# Reworking a minibinder against a TetR family transcriptional regulator

The target is a TetR family transcriptional regulator, possibly a single domain of it.

Target sequence: MPSDSSSATPRERLLDAAGELFYLEGVHVGVDAVCKAAGVSKKSMYQLFRSKDALIAGSLTSVGVEFLAALMPGTGRDGRSPRERILHIFERQDQMSELQAFRGCPFVNTATELKQPGHPGSVVARAFKQQMTDFFHTEAIAAGIADPAMLAAQLTMVFDGASARAVVRGQPLGGVGIAMASAILSTSGLTEASAQQNRERRRRLRNQRHGMFR

Starting design: MSDDDFESLSDEDLYKMIRKLFRKVKKKRPHGPNDPKNWIYFRLFLFLAAHGIDNLSRESLKAVLRLLFRFLA

Co-folded model of the target and the binder:
């Protein structure tokens, strides 16, 4: 019988090992260590990825899909207000900060470790951070905010700063990221009261439709 | 449970197995910064937070099961 480790391809094993080691230890981790952890030869690694730079970019893409999916609300509208959907990201961040393996934002980490904006890993990191900013921008537009680009930039900065704070302090966030995002939303006009008013208006519309057809 | 057993199971049976094993994982949550299971637990959190198990591809379901068995070993 083949071993259970043989069910994953060498490419998959390399991406998994690199994703773990680069996130937990940093992109300085050598190709030898990644290959050893993956059970893959260096020759095979260079046939699959051609360079350490490509391995960094590929592994960040794989981790980034998982990381961002874990933060974002589900696809499609789920009945929540823009405020609630924005705060969902900060609630997930708060939960992640409680986990012992949390090392902050993989995109910020990778870009700051590399220090080279043109590096393939930095290009990937920038693209994923832009997806988060685009989500905030979309919700800000849906809420009718006057300067949705500024709000989206501010929320992204709060997320990045909160991630770094948890790493620097070696402690969970304890709700501080949620509290800061809430304050920014309130200042921008996305108050808790306006979210409640929108939910109550939606309930009223549903009840009016029911009463009309009874 | 071998890879051959996974190949013979329906997606619904894989979901049922994952749910059962997650109950065990919650009871054995890692403690301390040096627990070797911390990364596996983090990956499992990311999978559950993203979709629950309902929207995972068959390959992702098998990957989650491999992580769960590694965690519980």
């Amino acid at each position: 019988m083949p071993s259970d480790s043989s069910s994953a391809t060498p490419r998959e094993r390399l991406l998994d090992a690199a994703g773990e080691l680069f996130y937990l230890e940093g992109v300085h981790v050598g190709v030898d260590a990644v290959c050893k952890a993956a059970g893959v030869s260096k020759k095979s690694m260079y046939q699959l990825f051609r360079s350490k730079d490509a391995l960094i970019a590929g592994s960040l893409t794989s981790v980034g899909v998982e990381f961002l999916a874990a933060l974002m609300p589900g696809t499609g509208r789920d009945g929540r207000s823009p405020r609630e959907r924005i705060l969902h990201i900060f609630e997930r961040q708060d939960q992640m900060s409680e986990l012992q393996a949390f090392r902050g934002c993989p995109f910020v980490n990778t870009a700051t470790e590399l220090k080279q904006p043109g590096h393939p890993g930095s290009v990937v990191a920038r693209a994923f951070k832009q997806q988060m900013t685009d989500f905030f921008h979309t919700e800000a537009i849906a809420a009718g905010i006057a300067d949705p680009a500024m709000l989206a930039a501010q929320l992204t900065m709060v997320f990045d700063g909160a991630s770094a704070r948890a790493v620097v302090r070696g402690q969970p966030l304890g709700g501080v990221g949620i509290a800061m995002a809430s304050a920014i939303l309130s200042t921008s006009g996305l108050t808790e009261a306006s979210a409640q008013q929108n939910r109550e208006r939606r309930r009223r519309l549903r009840n009016q439709r029911h009463g009309m057809f009874r | 449970m071998s890879d051959d057993d996974f190949e013979s199971l329906s997606d619904e049976d894989l979901y049922k197995m994952i749910r059962k094993l997650f109950r065990k994982v919650k009871k054995k949550r890692p403690h301390g910064p040096n627990d070797p299971k911390n990364w596996i637990y983090f990956r499992l959190f990311l999978f559950l937070a993203a979709h629950g198990i309902d929207n995972l591809s068959r390959e992702s379901l098998k990957a989650v099961l491999r992580l769960l068995f590694r965690f519980l070993a």

Everything said below about structure and binding is computed by a structural model; it is plausible, but no experiment has checked it.

## 1. D4N, F42A and R43E

The starting design serves as the first baseline. This mutant carries three substitutions. Asp4, in the binder's helix 1, has no lasting contact with the target. Phe42, in helix 3, packs against the target's Tyr23, Phe67, Leu99, Ala101 and Phe102. Arg43, next to it, forms salt bridges with the target's Asp16 and Glu66.

The predicted affinity of the D4N, F42A, R43E variant, set against the baseline, comes out far behind, so the baseline stays as it is. The model settles on no reliable pose, leaving no new contacts to read. A likely reason is that R43E sets a negative charge facing two acidic target residues, while F42A removes most of a large nonpolar side chain. The trial cannot divide the loss between them.

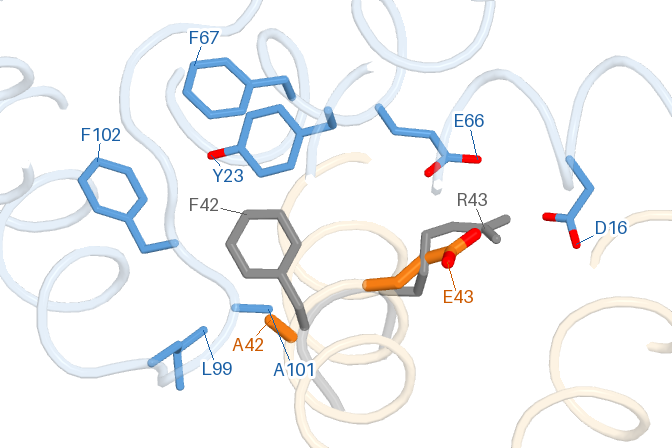
Close-up of F42A and R43E laid onto the earlier design's pose, old side chains gray and new ones orange, with the target's Asp16, Tyr23, Glu66, Phe67, Leu99, Ala101 and Phe102 in blue. Throughout, dashed lines are the polar contacts of just the one model drawn; some don't hold up in repeat predictions, and the text doesn't count them.

## 2. F45R and F47P

Both substitutions fall in helix 3. Phe45 packs on the target's Gln95, Met96 and Leu99. Phe47 makes only marginal contact with the target's Glu66.

In the presence of F45R and F47P, binding to the target appears greatly diminished in the model, and neither change is kept. Again no trustworthy pose emerges. Proline is a poor fit inside a helix, and Arg45 would bring a charge to a largely nonpolar contact, so either change could plausibly be responsible.

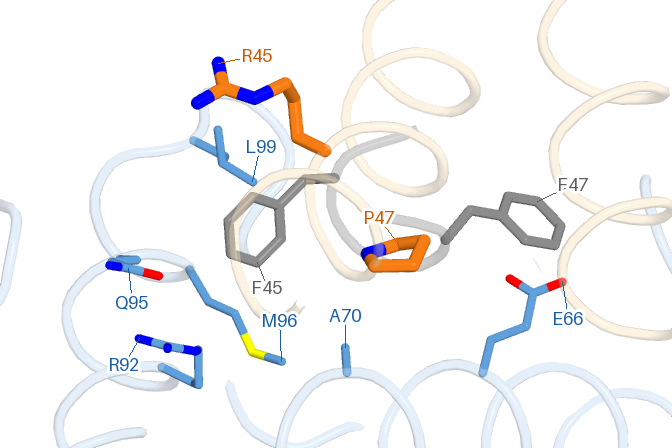
Close-up of F45R and F47P with the target's Glu66, Ala70, Arg92, Gln95, Met96 and Leu99.

## 3. S2M, N38Q and L46K

Ser2 sits in the binder's leading loop, without a lasting target contact. Asn38, in helix 3, packs on the target's Gln100. Leu46, further along that helix, packs on the target's Ala70 and Met96.

What is modeled in this case is S2M, N38Q and L46K together, and the trio appears to impair binding to the target, a plain loss though not a collapse. The baseline is unchanged. Met2 still touches nothing lasting, and Gln38 keeps the contact with Gln100. Lys46 packs on Ala69 and Ala70 but gives up Met96. The binder also shifts: Phe45 gains Ala70 and Arg92, while Ala49 loses both and Ala50 loses Ala69. The likeliest reason is that Lys46 places a charge against a mostly nonpolar patch, though the three substitutions were not tested apart.

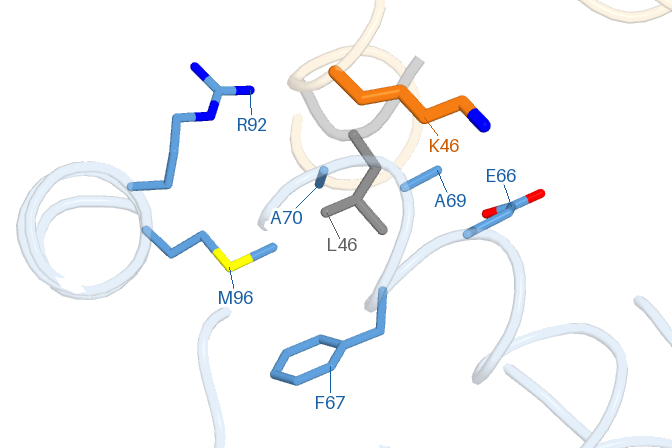
Close-up of L46K with the target's Glu66, Phe67, Ala69, Ala70, Arg92 and Met96.

## 4. L46D and R70H

Leu46 is replaced again, this time by a short acidic residue; in the baseline it packs on the target's Ala70 and Met96. Arg70, in helix 4 of the binder, only grazes the target's Asp16.

Tagged L46D and R70H, the binder now binds the target far less readily, by prediction. Neither substitution is carried forward. The model finds no dependable pose. Asp46 probably does much of the harm, since it offers a negative charge where the baseline has a nonpolar side chain, but R70H came with it and its share is unknown.

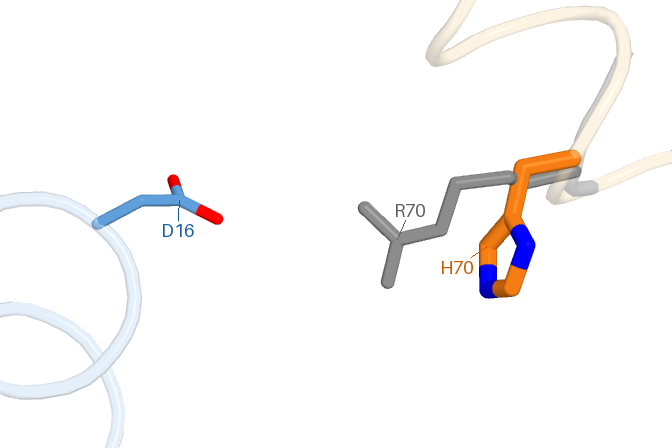
Close-up of R70H laid onto the earlier design's pose, with the target's Asp16.

## 5. L46M and F69I

Here Leu46, with its contacts to the target's Ala70 and Met96, becomes another nonpolar residue. Phe69, in helix 4, has no lasting contact with the target.

Variant L46M, F69I is annotated as affinity-preserving: the model places it about level with the baseline, which is retained. Met46 keeps Ala70 and Met96 and adds the target's Glu66 and Phe67, while the binder's Phe42 gains Met96. Ile69 remains out of contact. Methionine is nonpolar and flexible, which probably lets it suit this patch, yet the added contacts bring no predicted gain in this pairing.

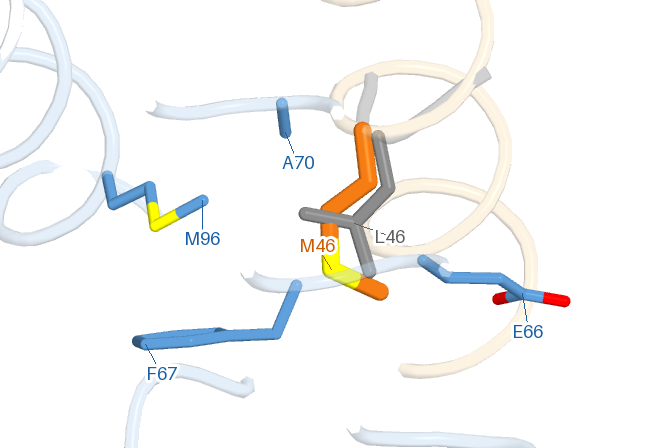
Close-up of L46M with the target's Glu66, Phe67, Ala70 and Met96.

## 6. D3N and F42M

Asp3, in helix 1, makes slight contact with the target's Ser7. Phe42 is the helix 3 residue that packs on the target's Tyr23, Phe67, Leu99, Ala101 and Phe102.

The predicted affinity of the D3N, F42M variant, set against the baseline, comes out about even, and the baseline is kept. Asn3 loses the slight touch on Ser7. Met42 holds all five of Phe42's contacts, although the binder's Trp39 no longer packs on Gly19. Methionine is long and nonpolar, which may be why it can stand in for phenylalanine here.

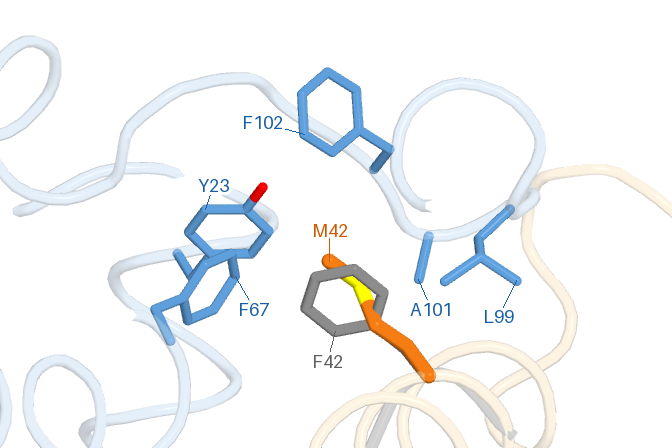
Close-up of F42M with the target's Tyr23, Phe67, Leu99, Ala101 and Phe102.

## 7. P33T, W39H and F42L

Pro33, in the loop before helix 3, lightly touches the target's Gln100. Trp39 packs on the target's Gly19, Glu20, Tyr23 and Leu24. Phe42 has the five contacts described above.

In the presence of P33T, W39H and F42L, binding to the target appears greatly diminished in the model, and the baseline stands. No pose can be relied on. A plausible reason is lost nonpolar surface, because histidine is smaller and more polar than tryptophan and leucine is smaller than phenylalanine. Which substitution matters most cannot be told from this mutant.

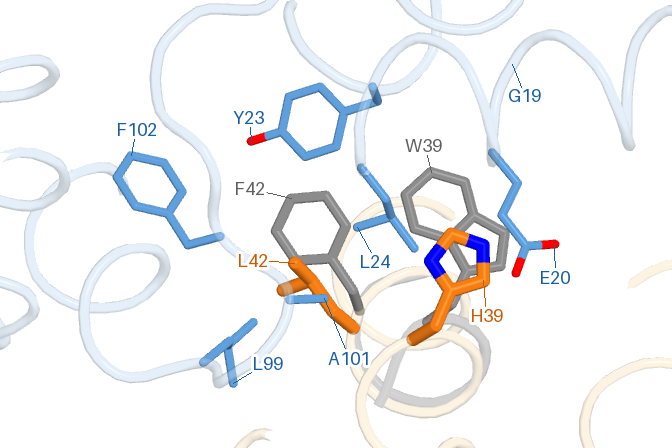
Close-up of W39H and F42L laid onto the earlier design's pose, with the target's Gly19, Glu20, Tyr23, Leu24, Leu99, Ala101 and Phe102.

## 8. A49W and R66Y

Ala49, in helix 3, packs on the target's Ala70 and Arg92, and its backbone hydrogen-bonds to Arg92. Arg66, in helix 4, has no lasting target contact.

What is modeled in this case is A49W with R66Y, and the pair appears to leave binding to the target roughly unaffected. Neither is adopted. Trp49 keeps its packing on Ala70 and Arg92 and reaches Gln95, Met96 and Leu99. Tyr66 packs on the target's Pro2, Ser3 and Asp4, and its side chain hydrogen-bonds to the backbone of Ser3. The binder shifts, however, and Phe45 loses Gln95 and Met96. Bulky Trp49 may simply be taking over surface that Phe45 covered, so that gains and losses offset.

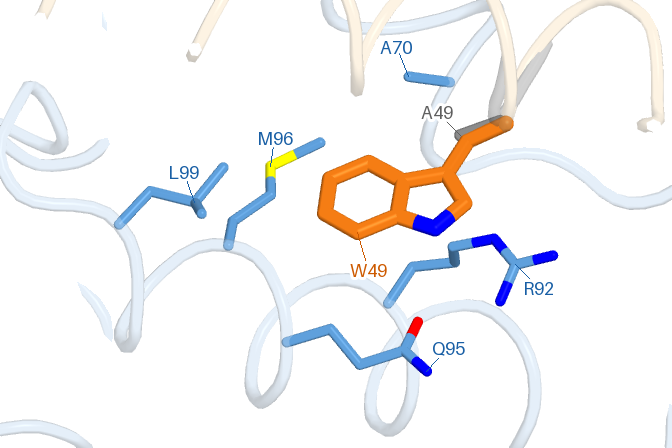
Close-up of A49W with the target's Ala70, Arg92, Gln95, Met96 and Leu99.

## 9. F42L and R43H

Two neighbors in helix 3 change: Phe42, packed against the target's Tyr23, Phe67, Leu99, Ala101 and Phe102, and Arg43, salt-bridged to the target's Asp16 and Glu66.

Tagged F42L and R43H, the binder now binds the target far less readily, by prediction, and the baseline is not altered. The model offers no convincing pose. Histidine is often uncharged near neutral pH, so it probably makes a weaker partner than arginine for two acids. Leu42 has now appeared in two strongly losing mutants, each time with other changes.

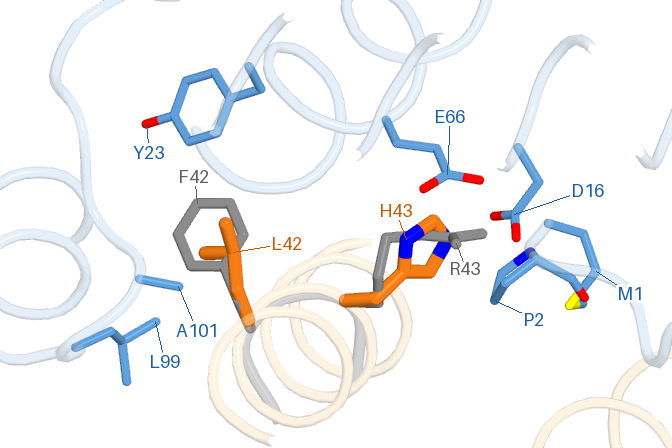
Close-up of F42L and R43H with the target's Met1, Pro2, Asp16, Tyr23, Glu66, Leu99 and Ala101.

## 10. P30A and L46M

Pro30, in helix 2, has no lasting target contact. Leu46 again gives way to methionine, from its baseline packing on the target's Ala70 and Met96.

Variant P30A, L46M is annotated as affinity-enhancing, a plain predicted gain, and both substitutions enter the baseline. Ala30 still touches nothing, while Met46 packs on Glu66, Phe67, Ala70 and Met96. The binder shifts: Phe22 gains the target's Phe213, Lys26 forms a salt bridge with Glu98, and Phe42 gains Met96, whereas Tyr41 loses Leu99. Since Met46 made the same contacts in the level mutant with F69I, they do not explain the gain alone. The new charge pair at Lys26 may help, but P30A's own contribution is not isolated.

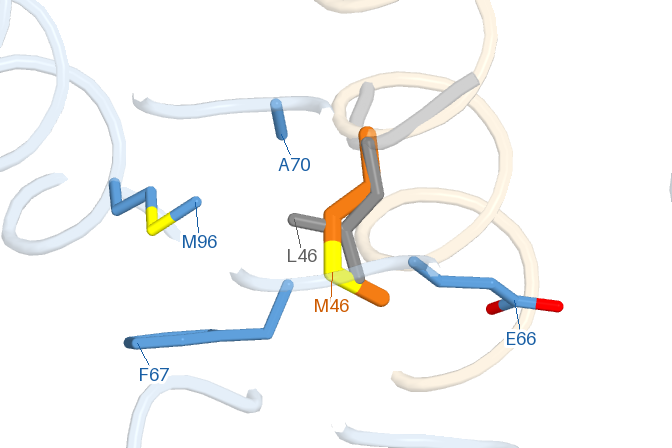
Close-up of L46M with the target's Glu66, Phe67, Ala70 and Met96.

## 11. N38K and F47Y

Asn38 packs on the target's Gln100. Phe47, in this baseline, packs on the target's Met1.

The predicted affinity of the N38K, F47Y variant, set against the baseline, comes out ahead, and both substitutions are carried forward. Lys38 keeps Gln100 and adds Ala101, though its positive charge lies close to the target's Arg103. Tyr47 holds Met1 and adds Pro2. Elsewhere, the backbones of Pro33 and Asp35 hydrogen-bond to Gln100, and Leu44 packs on Met1. These added contacts probably outweigh the like charges near Arg103; the two substitutions cannot be credited separately.

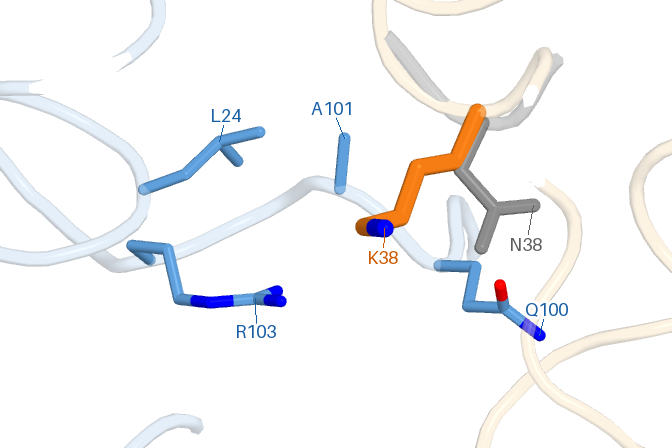
Close-up of N38K with the target's Leu24, Gln100, Ala101 and Arg103.

## 12. F22L and L67F

Phe22, in helix 2, lightly touches the target's Leu99. Leu67, in helix 4, lightly touches the target's Met1 and Pro2.

In the presence of F22L and L67F, binding to the target appears greatly diminished in the model, so the baseline remains. Leu22 loses its touch on Leu99, whereas Phe67 packs more fully on Met1 and Pro2. Lys26 no longer packs on Glu98, and Leu44 drops Pro2. These changes are modest, and they do not account for so large a predicted loss.

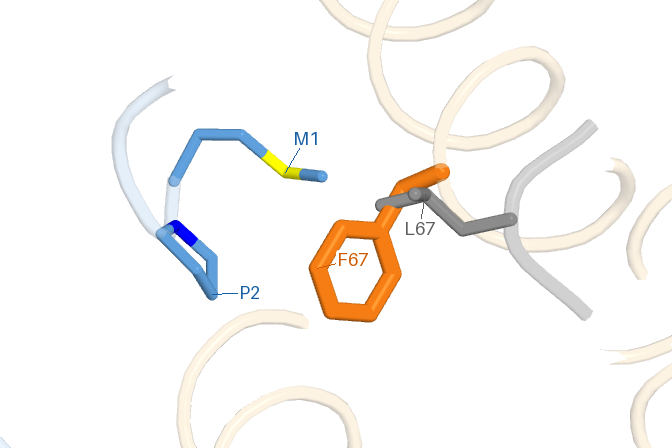
Close-up of L67F with the target's Met1 and Pro2.

## 13. R29M, Y41L and R43K

Arg29, in helix 2, grazes the target's Gln100, Gln171 and Pro172. Tyr41 has no lasting target contact in this baseline. Arg43 packs on the target's Pro2 and forms salt bridges with Asp16 and Glu66.

What is modeled in this case is R29M, Y41L and R43K, and the set appears to enhance binding to the target, again a plain gain. All three join the baseline. Met29 makes a backbone hydrogen bond to Gln100, and Leu41 lightly touches Leu99. Lys43 keeps Pro2 and both salt bridges, and also packs on Glu66. Phe22 gains Leu99 and Lys38 gains Leu24, while Lys26 loses its packing on Glu98. Lysine probably succeeds at position 43 because it preserves the positive charge, but the gain belongs to the trio.

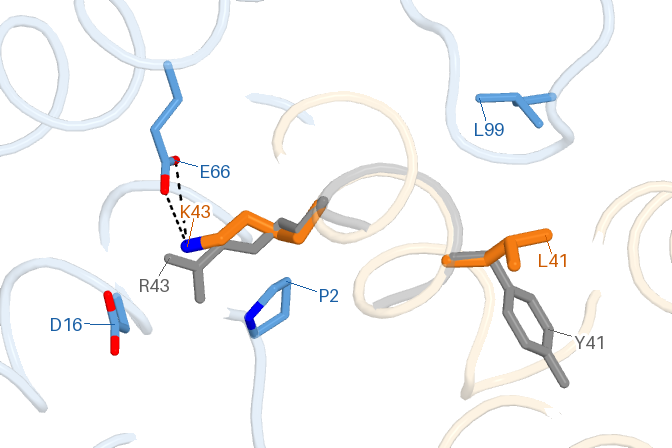
Close-up of Y41L and R43K with the target's Pro2, Asp16, Glu66 and Leu99.

## 14. S2T and P36H

Ser2 and Pro36 both lie in binder loops, and neither has a lasting target contact.

Tagged S2T and P36H, the binder now binds the target about as before, by prediction, and the baseline is kept. Thr2 stays out of contact. His36 packs on and hydrogen-bonds to the target's Glu20, and Arg19 gains Met212. In exchange, the backbone hydrogen bonds from Met29, Pro33 and Asp35 to Gln100 all disappear. The new polar contact probably just offsets those losses.

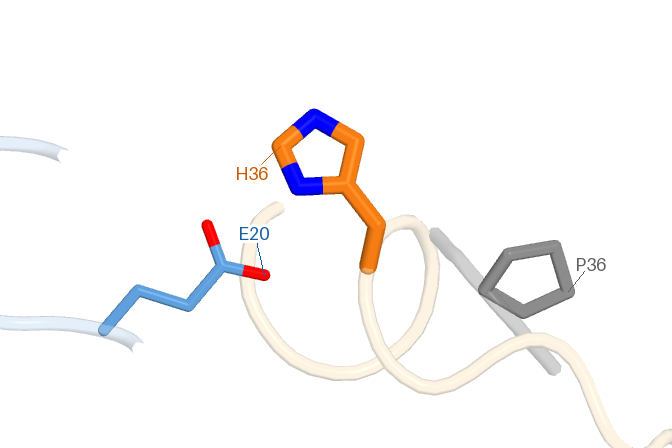
Close-up of P36H with the target's Glu20.

## 15. P36H and D54E

Pro36 is changed to histidine once more, now alongside Asp54, another loop residue without a lasting target contact.

Variant P36H, D54E is annotated as affinity-preserving: it is predicted to sit about level with the baseline, which does not change. His36 repeats its packing and hydrogen bond with Glu20, and the same three backbone hydrogen bonds to Gln100 are lost. Glu54 gains no lasting contact. The same trade-off at the loop is the likely explanation.

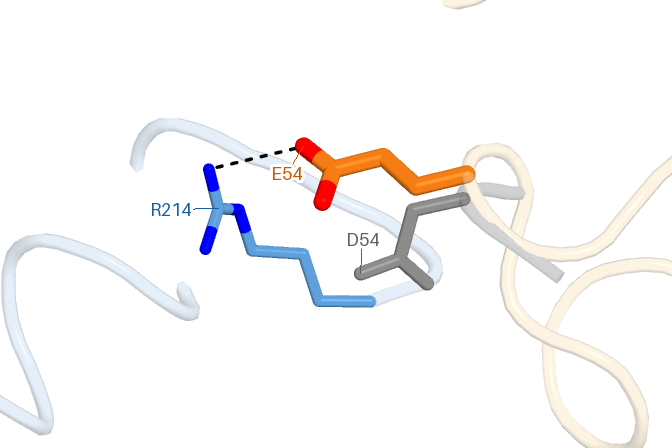
Close-up of D54E with the target's Arg214.

## 16. D35S, W39Y and Y47M

Asp35 hydrogen-bonds through its backbone to the target's Gln100. Trp39 packs on the target's Gly19, Glu20, Tyr23 and Leu24. Tyr47 packs on the target's Met1 and Pro2.

The predicted affinity of the D35S, W39Y, Y47M variant, set against the baseline, comes out far behind, and none of the three is kept. The model gives no pose worth interpreting. Tyrosine is smaller than tryptophan and probably fills the Trp39 site less well, but the other two substitutions may contribute.

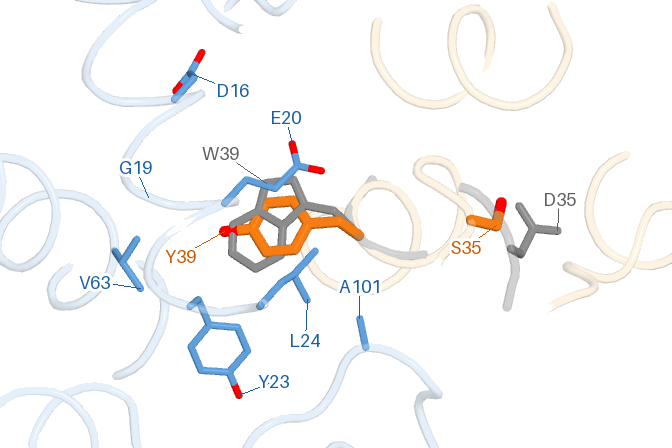
Close-up of D35S and W39Y with the target's Asp16, Gly19, Glu20, Tyr23, Leu24, Val63 and Ala101.

## The final design

The best design is therefore the mutant from trial 13, which carries R29M, P30A, N38K, Y41L, R43K, L46M and F47Y. It is predicted to bind far better than the starting design.

Final design: MSDDDFESLSDEDLYKMIRKLFRKVKKKMAHGPNDPKKWILFKLFMYLAAHGIDNLSRESLKAVLRLLFRFLA

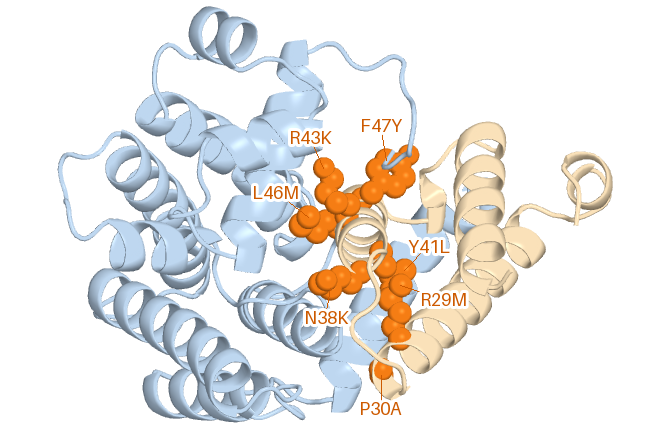
The whole final complex, target pale blue and binder pale orange, with the side chains that differ from the start shown as orange spheres.

## What this target wants from a binder

The predictions favor a binder whose helix 3 carries most of the interface, with a nonpolar face and a positive charge beside it. Position 42 calls for a long or large nonpolar side chain against the target's Tyr23, Leu99, Ala101 and Phe102: phenylalanine serves, methionine holds level, and the mutants with alanine or leucine fall far behind, always in company with other changes. Position 46 favors leucine or methionine near Ala70; both mutants with a charge there lose. Position 39 is best left as tryptophan against Gly19, Glu20, Tyr23 and Leu24, since the histidine and tyrosine mutants both fail badly, though neither change was tested alone. Phenylalanine at 45 covers Gln95, Met96 and Leu99, and the one mutant with arginine there does poorly.

Position 43 needs a dependable positive charge facing Asp16 and Glu66. Arginine and lysine both work, while glutamate and histidine appear only in strongly losing mutants. Lysine at 26 offers a similar pairing with Glu98.

At the edges, tyrosine at 47 suits Met1 and Pro2, and lysine at 38 is accepted despite the nearby Arg103. The backbones at 29, 33 and 35 can hydrogen-bond to Gln100; histidine at 36 gains Glu20 but loses those bonds, with no predicted net benefit.

The changes to avoid are acidic residues facing Asp16 and Glu66, charges on the nonpolar patch, proline within helix 3, and trimming of the large side chains at 39 and 42. Because every mutant combined substitutions, these remain leads to test one at a time.